# Editing a nanobody against an Oceanospirillaceae DUF4404 domain-containing protein

Target sequence: MPETAIKEQLQALHQALGEHPELDNETKQLMQQVAQDIENMEQGDASDIAAGLKEQVIHFDNDHPTLAAVVRQIIDTLGRIGV

Starting nanobody (VHH): EVQLVESGGGLVQPGGSLRLSCAASGFLSYMFRYIHWVRRAPGKGEELVARIKASRGITYYADSVKGRFTISADISKNTAYLQMNSLRVEDTAVYYCARATLSYFGSDDVSLFQHWGQGTLVTVSS

The two are predicted to dock like this:
């Protein structure tokens, strides 16, 4: 169940990135790296990825609320996987 | 602007110690959780020295530095450290911190690393 949800959420992340070509390259690179890390994560990595994303998502709240919403869904799903 | 910045290099006598720091800024603080130290000695290629998954404390050391070097991280400061003890002349190199994706975290192939700092020079000489 969480593994299916994370795949769908990565698709939503890709769509959000494509809908916002004005995003700076550093943000796009970060989100691409996050997607790669999620696709290749081993047991225990989910909580590490979630913690790192929590530190970063606050930088998106005002400027990119749609992206922030997708990232927060990913954080929540990773938290359930890592429990 | 996103950066990895090394510091702490210098000249030291054999048997001495140095502590290198690697500070992440910008969005690369996310990437800090999986950090590698790589060195390049004069006339040689890159050698993976150590790596850490910071929040799990999982480490690896090259055989050439085991027992002498310790990698650590302070996630709250987005800084990784390399404590280098019992330094030898052959440890002379430019030291870089670097990051790869998780699929390459356990790899010794430094050509797969995506983000690099500028390097800090360590010279071990009597």
């Amino acid at each position: 169940m969480p593994e299916t949800a994370i795949k769908e959420q990565l698709q939503a992340l890709h769509q959000a990135l494509g809908e916002h070509p004005e995003l700076d390259n550093e943000t796009k690179q970060l989100m691409q790296q996050v997607a790669q890390d999620i696709e290749n994560m081993e047991q225990g990595d989910a909580s590490d990825i979630a913690a790192g994303l929590k530190e970063q998502v606050i930088h998106f709240d005002n400027d990119h609320p749609t992206l922030a919403a997708v990232v927060r869904q990913i954080i929540d799903t990773l938290g359930r996987i890592g429990v | 602007e996103v950066q990895l910045v090394e510091s702490g290099g210098g000249l030291v006598q054999p048997g001495g110690s140095l502590r290198l720091s690697c500070a992440a800024s910008g969005f690369l603080s996310y990437m800090f959780r999986y950090i590698h130290w790589v060195r390049r000695a004069p006339g040689k290629g890159e050698e993976l020295v150590a790596r850490i998954k910071a929040s799990r404390g999982i480490t690896y050391y090259a055989d050439s530095v085991k027992g002498r070097f310790t990698i650590s991280a302070d996630i709250s400061k987005n800084t990784a450290y390399l404590q280098m003890n019992s330094l030898r002349v052959e440890d002379t190199a430019v030291y870089y911190c670097a990051r790869a994706t998780l699929s390459y975290f356990g790899s010794d192939d430094v050509s797969l690393f995506q983000h690099w700092g500028q390097g800090t020079l360590v010279t071990v000489s009597s």

The site on this DUF4404 domain-containing protein was mostly helical, running roughly from E26 to Q56, with a loop at M41 and E42. It was rich in acidic residues, including D37, E42, D45 and D48, interspersed with the hydrophobic L30, V34, M41 and I49. The starting nanobody touched it with all three binding loops (CDRs) and a little of its framework.

All structures and binding changes here were computational predictions, not experimental observations. Numbering is sequential along each chain and follows no antibody scheme. Each step was made on the incumbent, meaning the best design up to that point.

## 1. S103K

The status of S103K, in CDR3, was improved predicted affinity over the starting design. Both the serine and the lysine lay against target N40, so the position gained no new partner. Elsewhere, binder L28, R33 and Y34 picked up contacts with target Q56, D48 and D45, respectively. A positive charge plausibly suited this acidic surface even without a salt bridge of its own. The edit was carried forward.

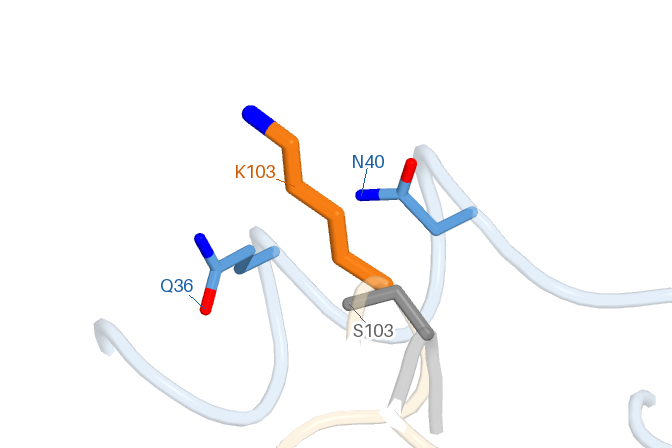
S103K beside target Q36 and N40, with the old side chain in gray, the new one in orange and target residues in blue. Dashes in these pictures mark polar contacts in a single prediction; some don't hold up in repeat predictions, and the text doesn't count them.

## 2. Y30R

Against the incumbent, Y30R in CDR1 lost heavily on predicted binding. The tyrosine had rested on target V34, D37, D48 and I49 and hydrogen-bonded to D37, whereas the arginine variant could not be placed reliably. Arginine can pair with aspartates, but it probably could not replace a ring that also covered hydrophobic surface. Binder Y30 stayed.

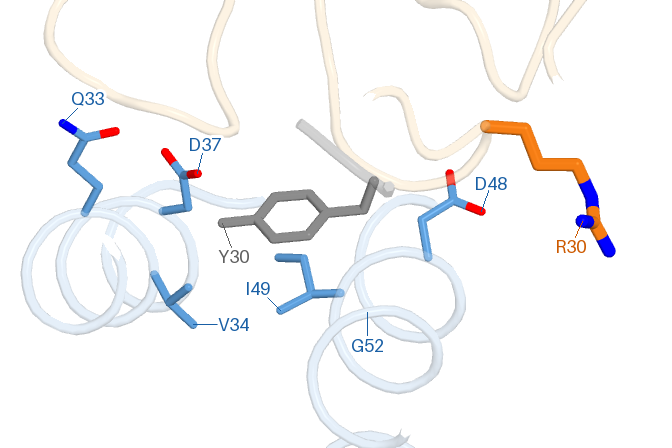
Y30R overlaid on the earlier pose, near target V34, D37, D48 and I49.

## 3. L102S

The predicted effect of L102S, in CDR3, on binding was negative. The leucine had touched target D37, N40, M41 and D45 while making a backbone hydrogen bond to D37. Serine offered only a hydrogen bond to target D45, and the salt bridge from binder K53 to target E42 was among the losses elsewhere. A small polar group was apparently a poor trade for hydrophobic bulk, and the edit was dropped.

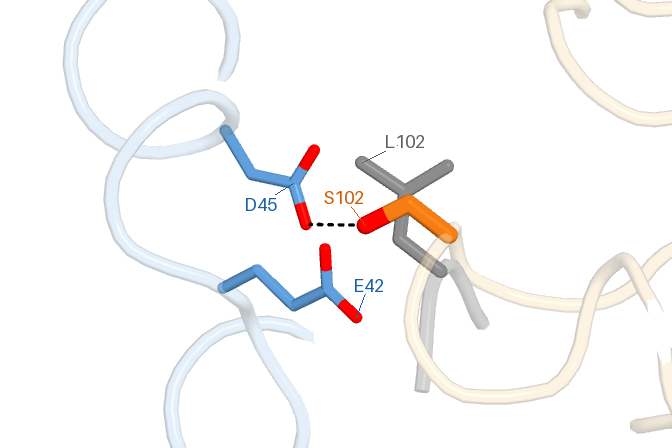
L102S near target E42 and D45, with the old binder overlaid on the new pose.

## 4. T101L and L102N

Together, T101L and L102N within CDR3 were predicted to disfavor binding. Binder position 101 gave up its hydrogen bond to target Q36 and lay against D37 and N40 instead. The new asparagine hydrogen-bonded to target E42 but lacked the old leucine's contact with M41 and backbone bond to D37.

This fitted a preference for a nonpolar side chain at binder position 102, although either edit could have been responsible. Neither was kept.

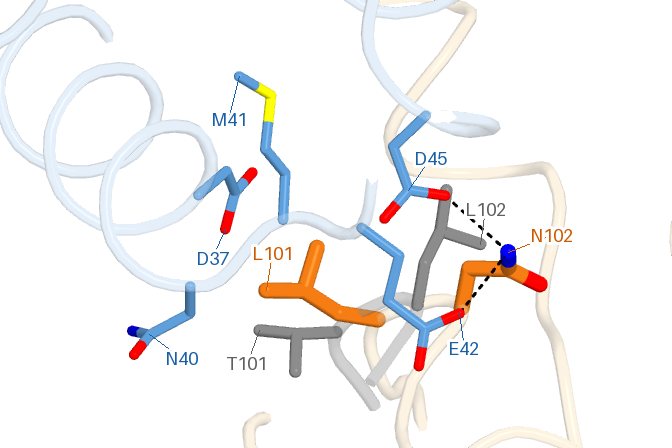
T101L and L102N near target D37, N40, M41, E42 and D45, with the old binder overlaid on the new pose.

## 5. K103D and H115D

Binding was modelled for the CDR3 pair K103D and H115D, which hurt it badly. Binder K103 had leaned on target N40, while binder H115 had only grazed target Q33. The variant gave no trustworthy pose to inspect. Repulsion is a reasonable guess, since the pair removed a positive charge and added two negative ones against an acidic site, but their shares could not be separated. Both were discarded.

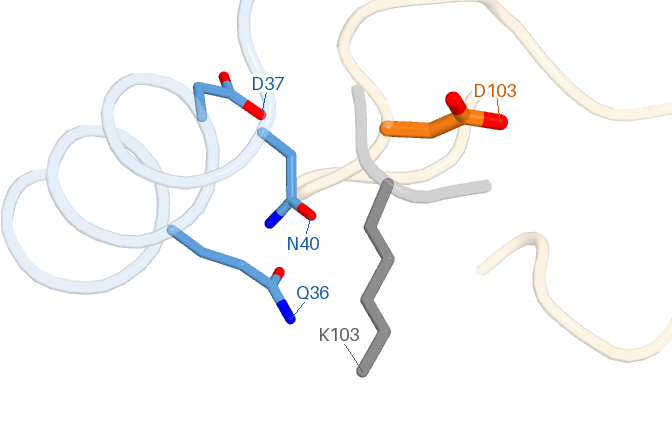
K103D overlaid on the earlier pose, near target Q36, D37 and N40.

## 6. M31Y

With M31Y in CDR1, predicted affinity stayed about level with the incumbent. Tyrosine kept the methionine's contact with target L30 and also reached Q33. Nearby contacts were reshuffled: binder F27 gained a backbone hydrogen bond to target Q56, while binder Y30 lost packing against target D37 and D48. The gains and losses may have cancelled, and the incumbent kept M31.

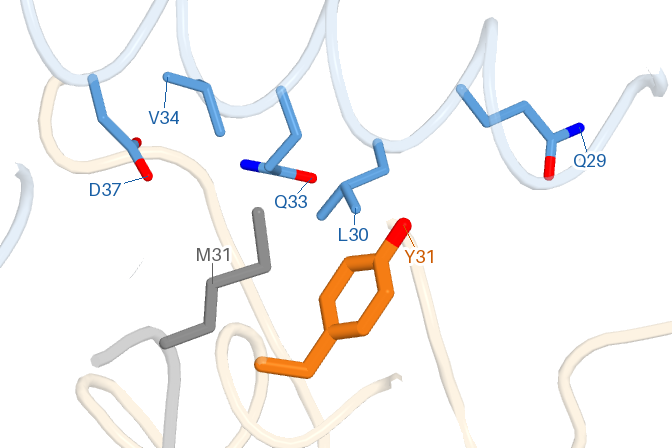
M31Y among target L30, Q33, V34 and D37.

## 7. R33K

Against the incumbent, R33K in CDR1 won on predicted binding. Both side chains lay against target D48 and formed a salt bridge with it, so the local contacts did not explain the gain. Farther away, binder V2 gained packing on target E26 and binder H115 a hydrogen bond to target Q33, while binder Y34 lost packing on target D45. The smaller lysine may have let the nanobody settle more comfortably. It joined K103 in the incumbent.

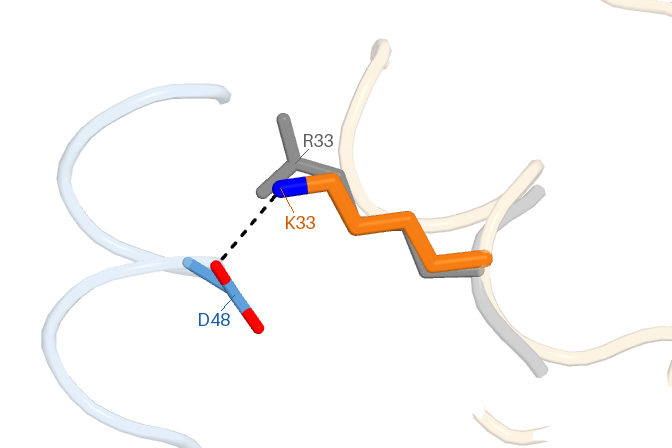
R33K next to target D48.

## 8. S55D

The computed effect of S55D, in CDR2, on binding was strongly negative. Serine had hydrogen-bonded to target D48, and aspartate put a negative charge near that same carboxylate. Binder V2 also lost its hold on target E26, and binder Y30 its contact with target V34. Turning a hydrogen bond into a repulsion was the likely cause, and the serine stayed.

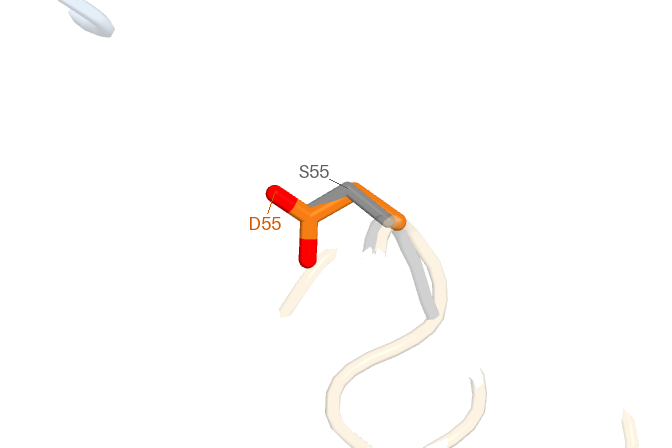
S55D with the old binder overlaid on the new pose and no target residue near enough to draw.

## 9. M31T

M31T within CDR1 disfavored binding in the model. Methionine had reached target L30, but threonine made no lasting contact, and binder V2 came away from target E26 and L30. Since tyrosine had been tolerated here, the position seemed to need reach more than methionine specifically. The edit was not kept.

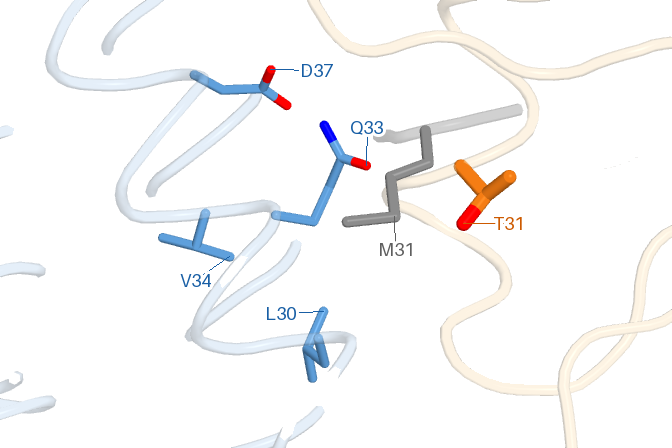
M31T among target L30, Q33, V34 and D37.

## 10. Y104L

Binding was computed for Y104L in CDR3, which hurt it. The tyrosine had only brushed target Q36, and leucine found no stable partner, so direct contacts explained little. Binder V2 again lost target E26 and L30. The ring may have helped to shape CDR3, though that is speculation. Binder Y104 was retained.

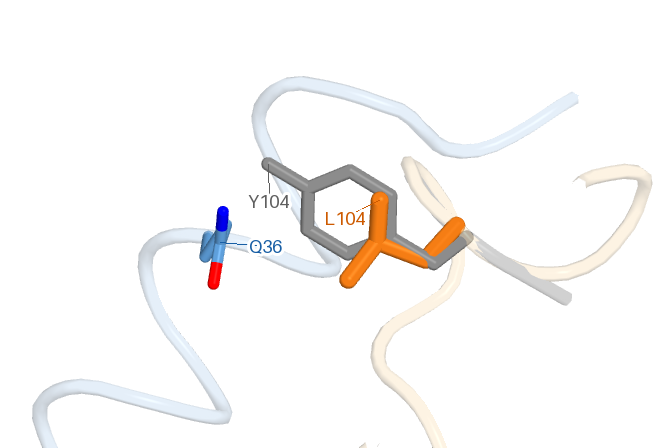
Y104L near target Q36.

## 11. L102F and G106Y

With L102F and G106Y together in CDR3, predicted affinity improved greatly over the incumbent. Phenylalanine preserved the leucine's contacts, including the backbone hydrogen bond to target D37, and extended to target I49. At binder position 106, where glycine had made no lasting contact, tyrosine hydrogen-bonded to target E42. Binder Y34 also gained packing on target D45 and D48, plus a hydrogen bond to the latter.

Fuller hydrophobic packing and a new polar bond to the target's loop were both plausible benefits, but this step alone could not divide the credit. Both edits were carried forward.

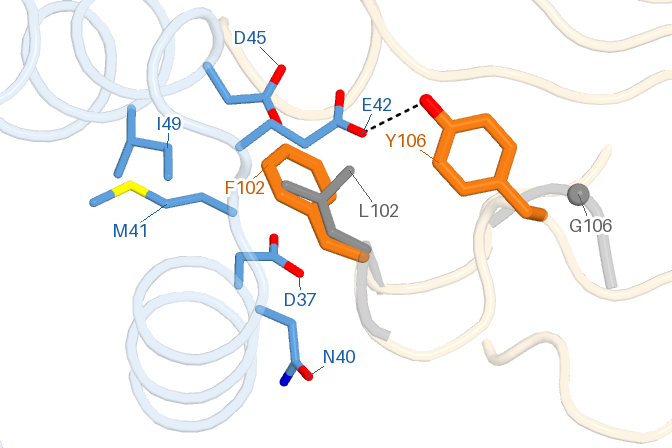
L102F and G106Y with target D37, N40, M41, E42, D45 and I49.

## 12. K33R

Against the new incumbent, the reversion K33R lost on predicted binding. Arginine kept the salt bridge to target D48 and added packing on it, while binder Y34 lost its own packing there. The bulkier arginine may have competed with its neighbor, and a new hydrogen bond from binder R56 to the backbone of target Q43 evidently did not compensate. Lysine, now preferred in two backgrounds, stayed.

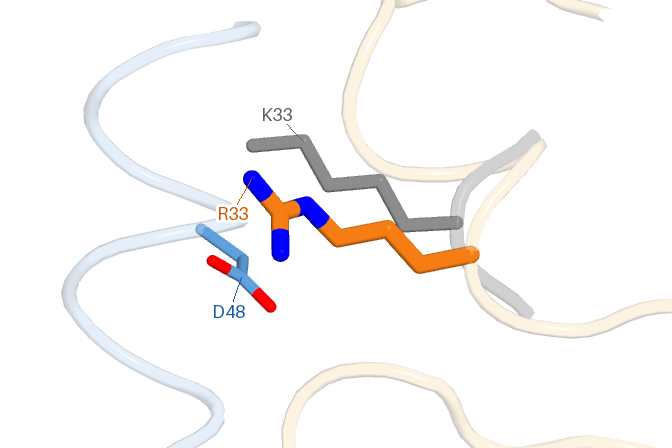
K33R next to target D48.

## 13. F102L

The predicted effect of F102L on binding was negative. Leucine held the same target residues as phenylalanine except I49, and binder L28 lost contact with target L30. Because binder Y106 remained in place, this step showed that the phenylalanine contributed in its own right, probably by reaching target I49. It did not settle how much the tyrosine added. Binder F102 was kept.

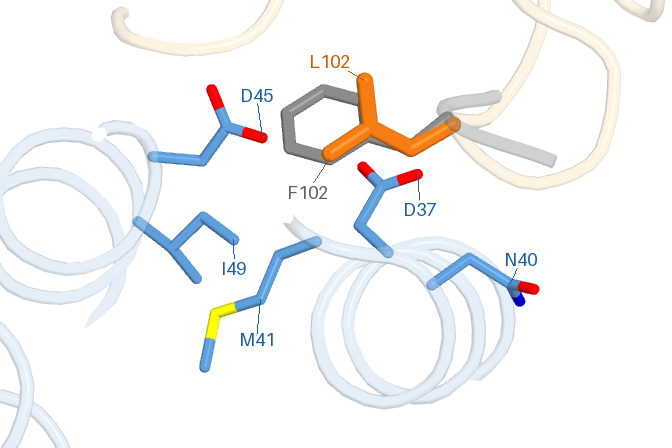
F102L with target D37, N40, M41, D45 and I49.

## 14. K103L

K103L within CDR3 was predicted to disfavor binding. Leucine touched target Q36 and N40 just as lysine had, so packing did not account for the difference. Lysine had now beaten both serine and leucine, and aspartate had been part of a heavily losing pair. Longer-range attraction to the acidic surface would fit all of those results. The lysine stayed.

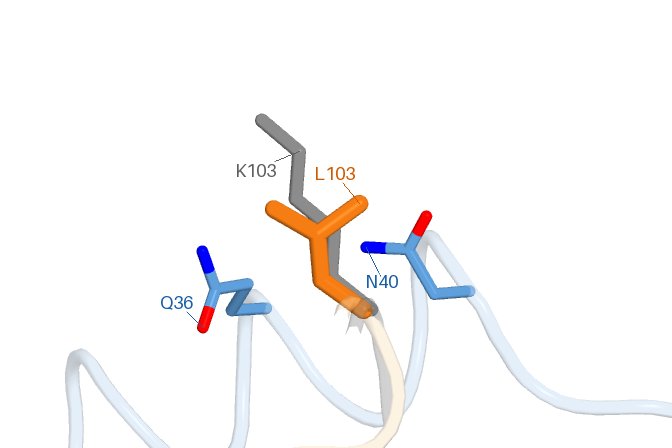
K103L beside target Q36 and N40.

## 15. K53N and R56N

Binding was modelled for the CDR2 pair K53N and R56N, which hurt it severely. Each original residue had formed salt bridges with target E42 and D45, and the arginine had also lain against target G44. Neither asparagine kept a steady hold on the target, and binder V2 lost its contacts too. Removing the charge pairing probably outweighed a few new contacts elsewhere, although neither edit was tested alone. Both were rejected.

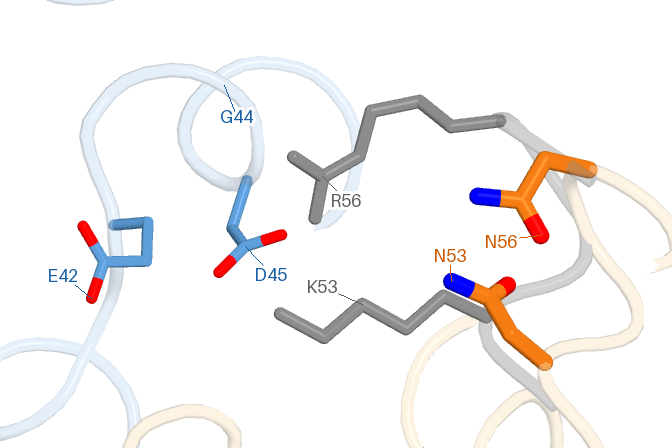
K53N and R56N near target E42, G44 and D45.

## 16. Y30L

With Y30L in CDR1, predicted affinity fell far below the incumbent's. No dependable pose emerged, as with arginine earlier. Leucine is hydrophobic, but it lacks the flat ring that had covered target V34 and I49, and its side chain cannot hydrogen-bond to target D37. The two replacements suggested that neither charge nor hydrophobicity alone could stand in for this tyrosine, which remained.

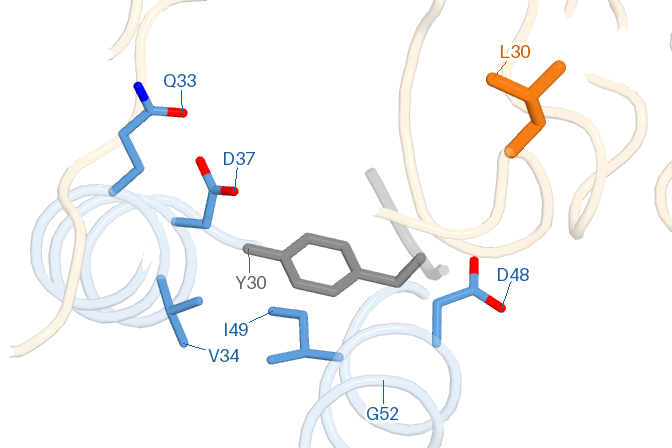
Y30L overlaid on the earlier pose, near target V34, D37, D48 and I49.

## 17. F102Y

Against the incumbent, F102Y lost by a wide margin on predicted binding. Tyrosine touched the same target residues as phenylalanine, but the backbone hydrogen bond to target D37 disappeared, as did the contacts of binder V2 with target E26 and L30. The extra hydroxyl may have fitted poorly near target M41 and I49, nudging the loop out of position. The edit was dropped.

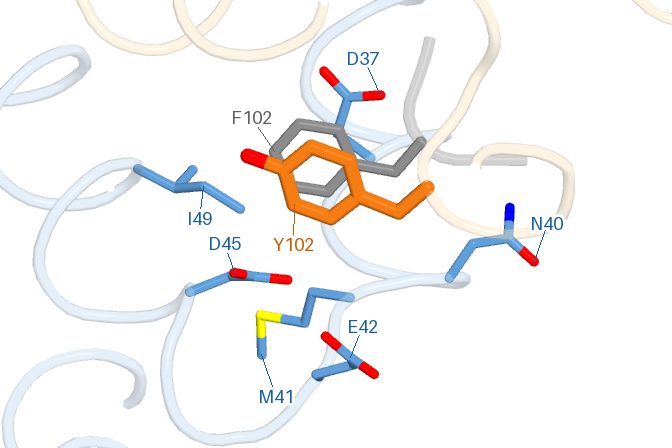
F102Y with target D37, N40, M41, E42, D45 and I49.

## The final design and what the target wanted

The best design came from step 11 and carried R33K, L102F, S103K and G106Y. Its predicted binding was far better than the starting nanobody's, and its interface was modelled with confidence.

Final sequence: EVQLVESGGGLVQPGGSLRLSCAASGFLSYMFKYIHWVRRAPGKGEELVARIKASRGITYYADSVKGRFTISADISKNTAYLQMNSLRVEDTAVYYCARATFKYFYSDDVSLFQHWGQGTLVTVSS

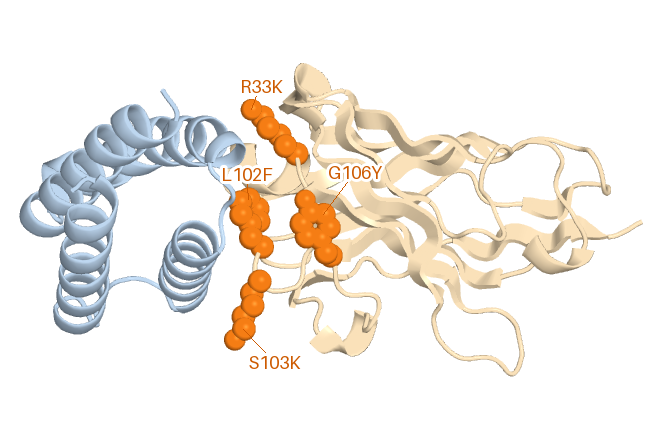
The whole final complex, with the target in pale blue, the binder in pale orange and side chains that differ from the start as orange spheres.

The predictions favored two aromatic anchors on the binder, Y30 and F102, both touching target I49 and hydrogen-bonding to target D37, the latter through a backbone bond. Binder position 102 did best with a large, nonpolar ring: phenylalanine beat leucine, leucine beat serine, and tyrosine was very costly.

Around those anchors, the predictions favored positive charges and hydrogen-bond donors facing the target's acids. Binder K53 and R56 paired with target E42 and D45, binder K33 and S55 met target D48, and binder Y106 reached target E42. Lysine was preferred to arginine at binder position 33, and to the neutral residues tried at 103. At the edge of the interface, binder position 31 appeared to need enough length to reach target L30.

The changes to avoid, by these predictions, were adding acidic residues to the binding face, stripping the basic pair from CDR2, replacing binder Y30 and putting a polar group at binder position 102. Even the lightly engaged binder Y104 was better kept than swapped for leucine.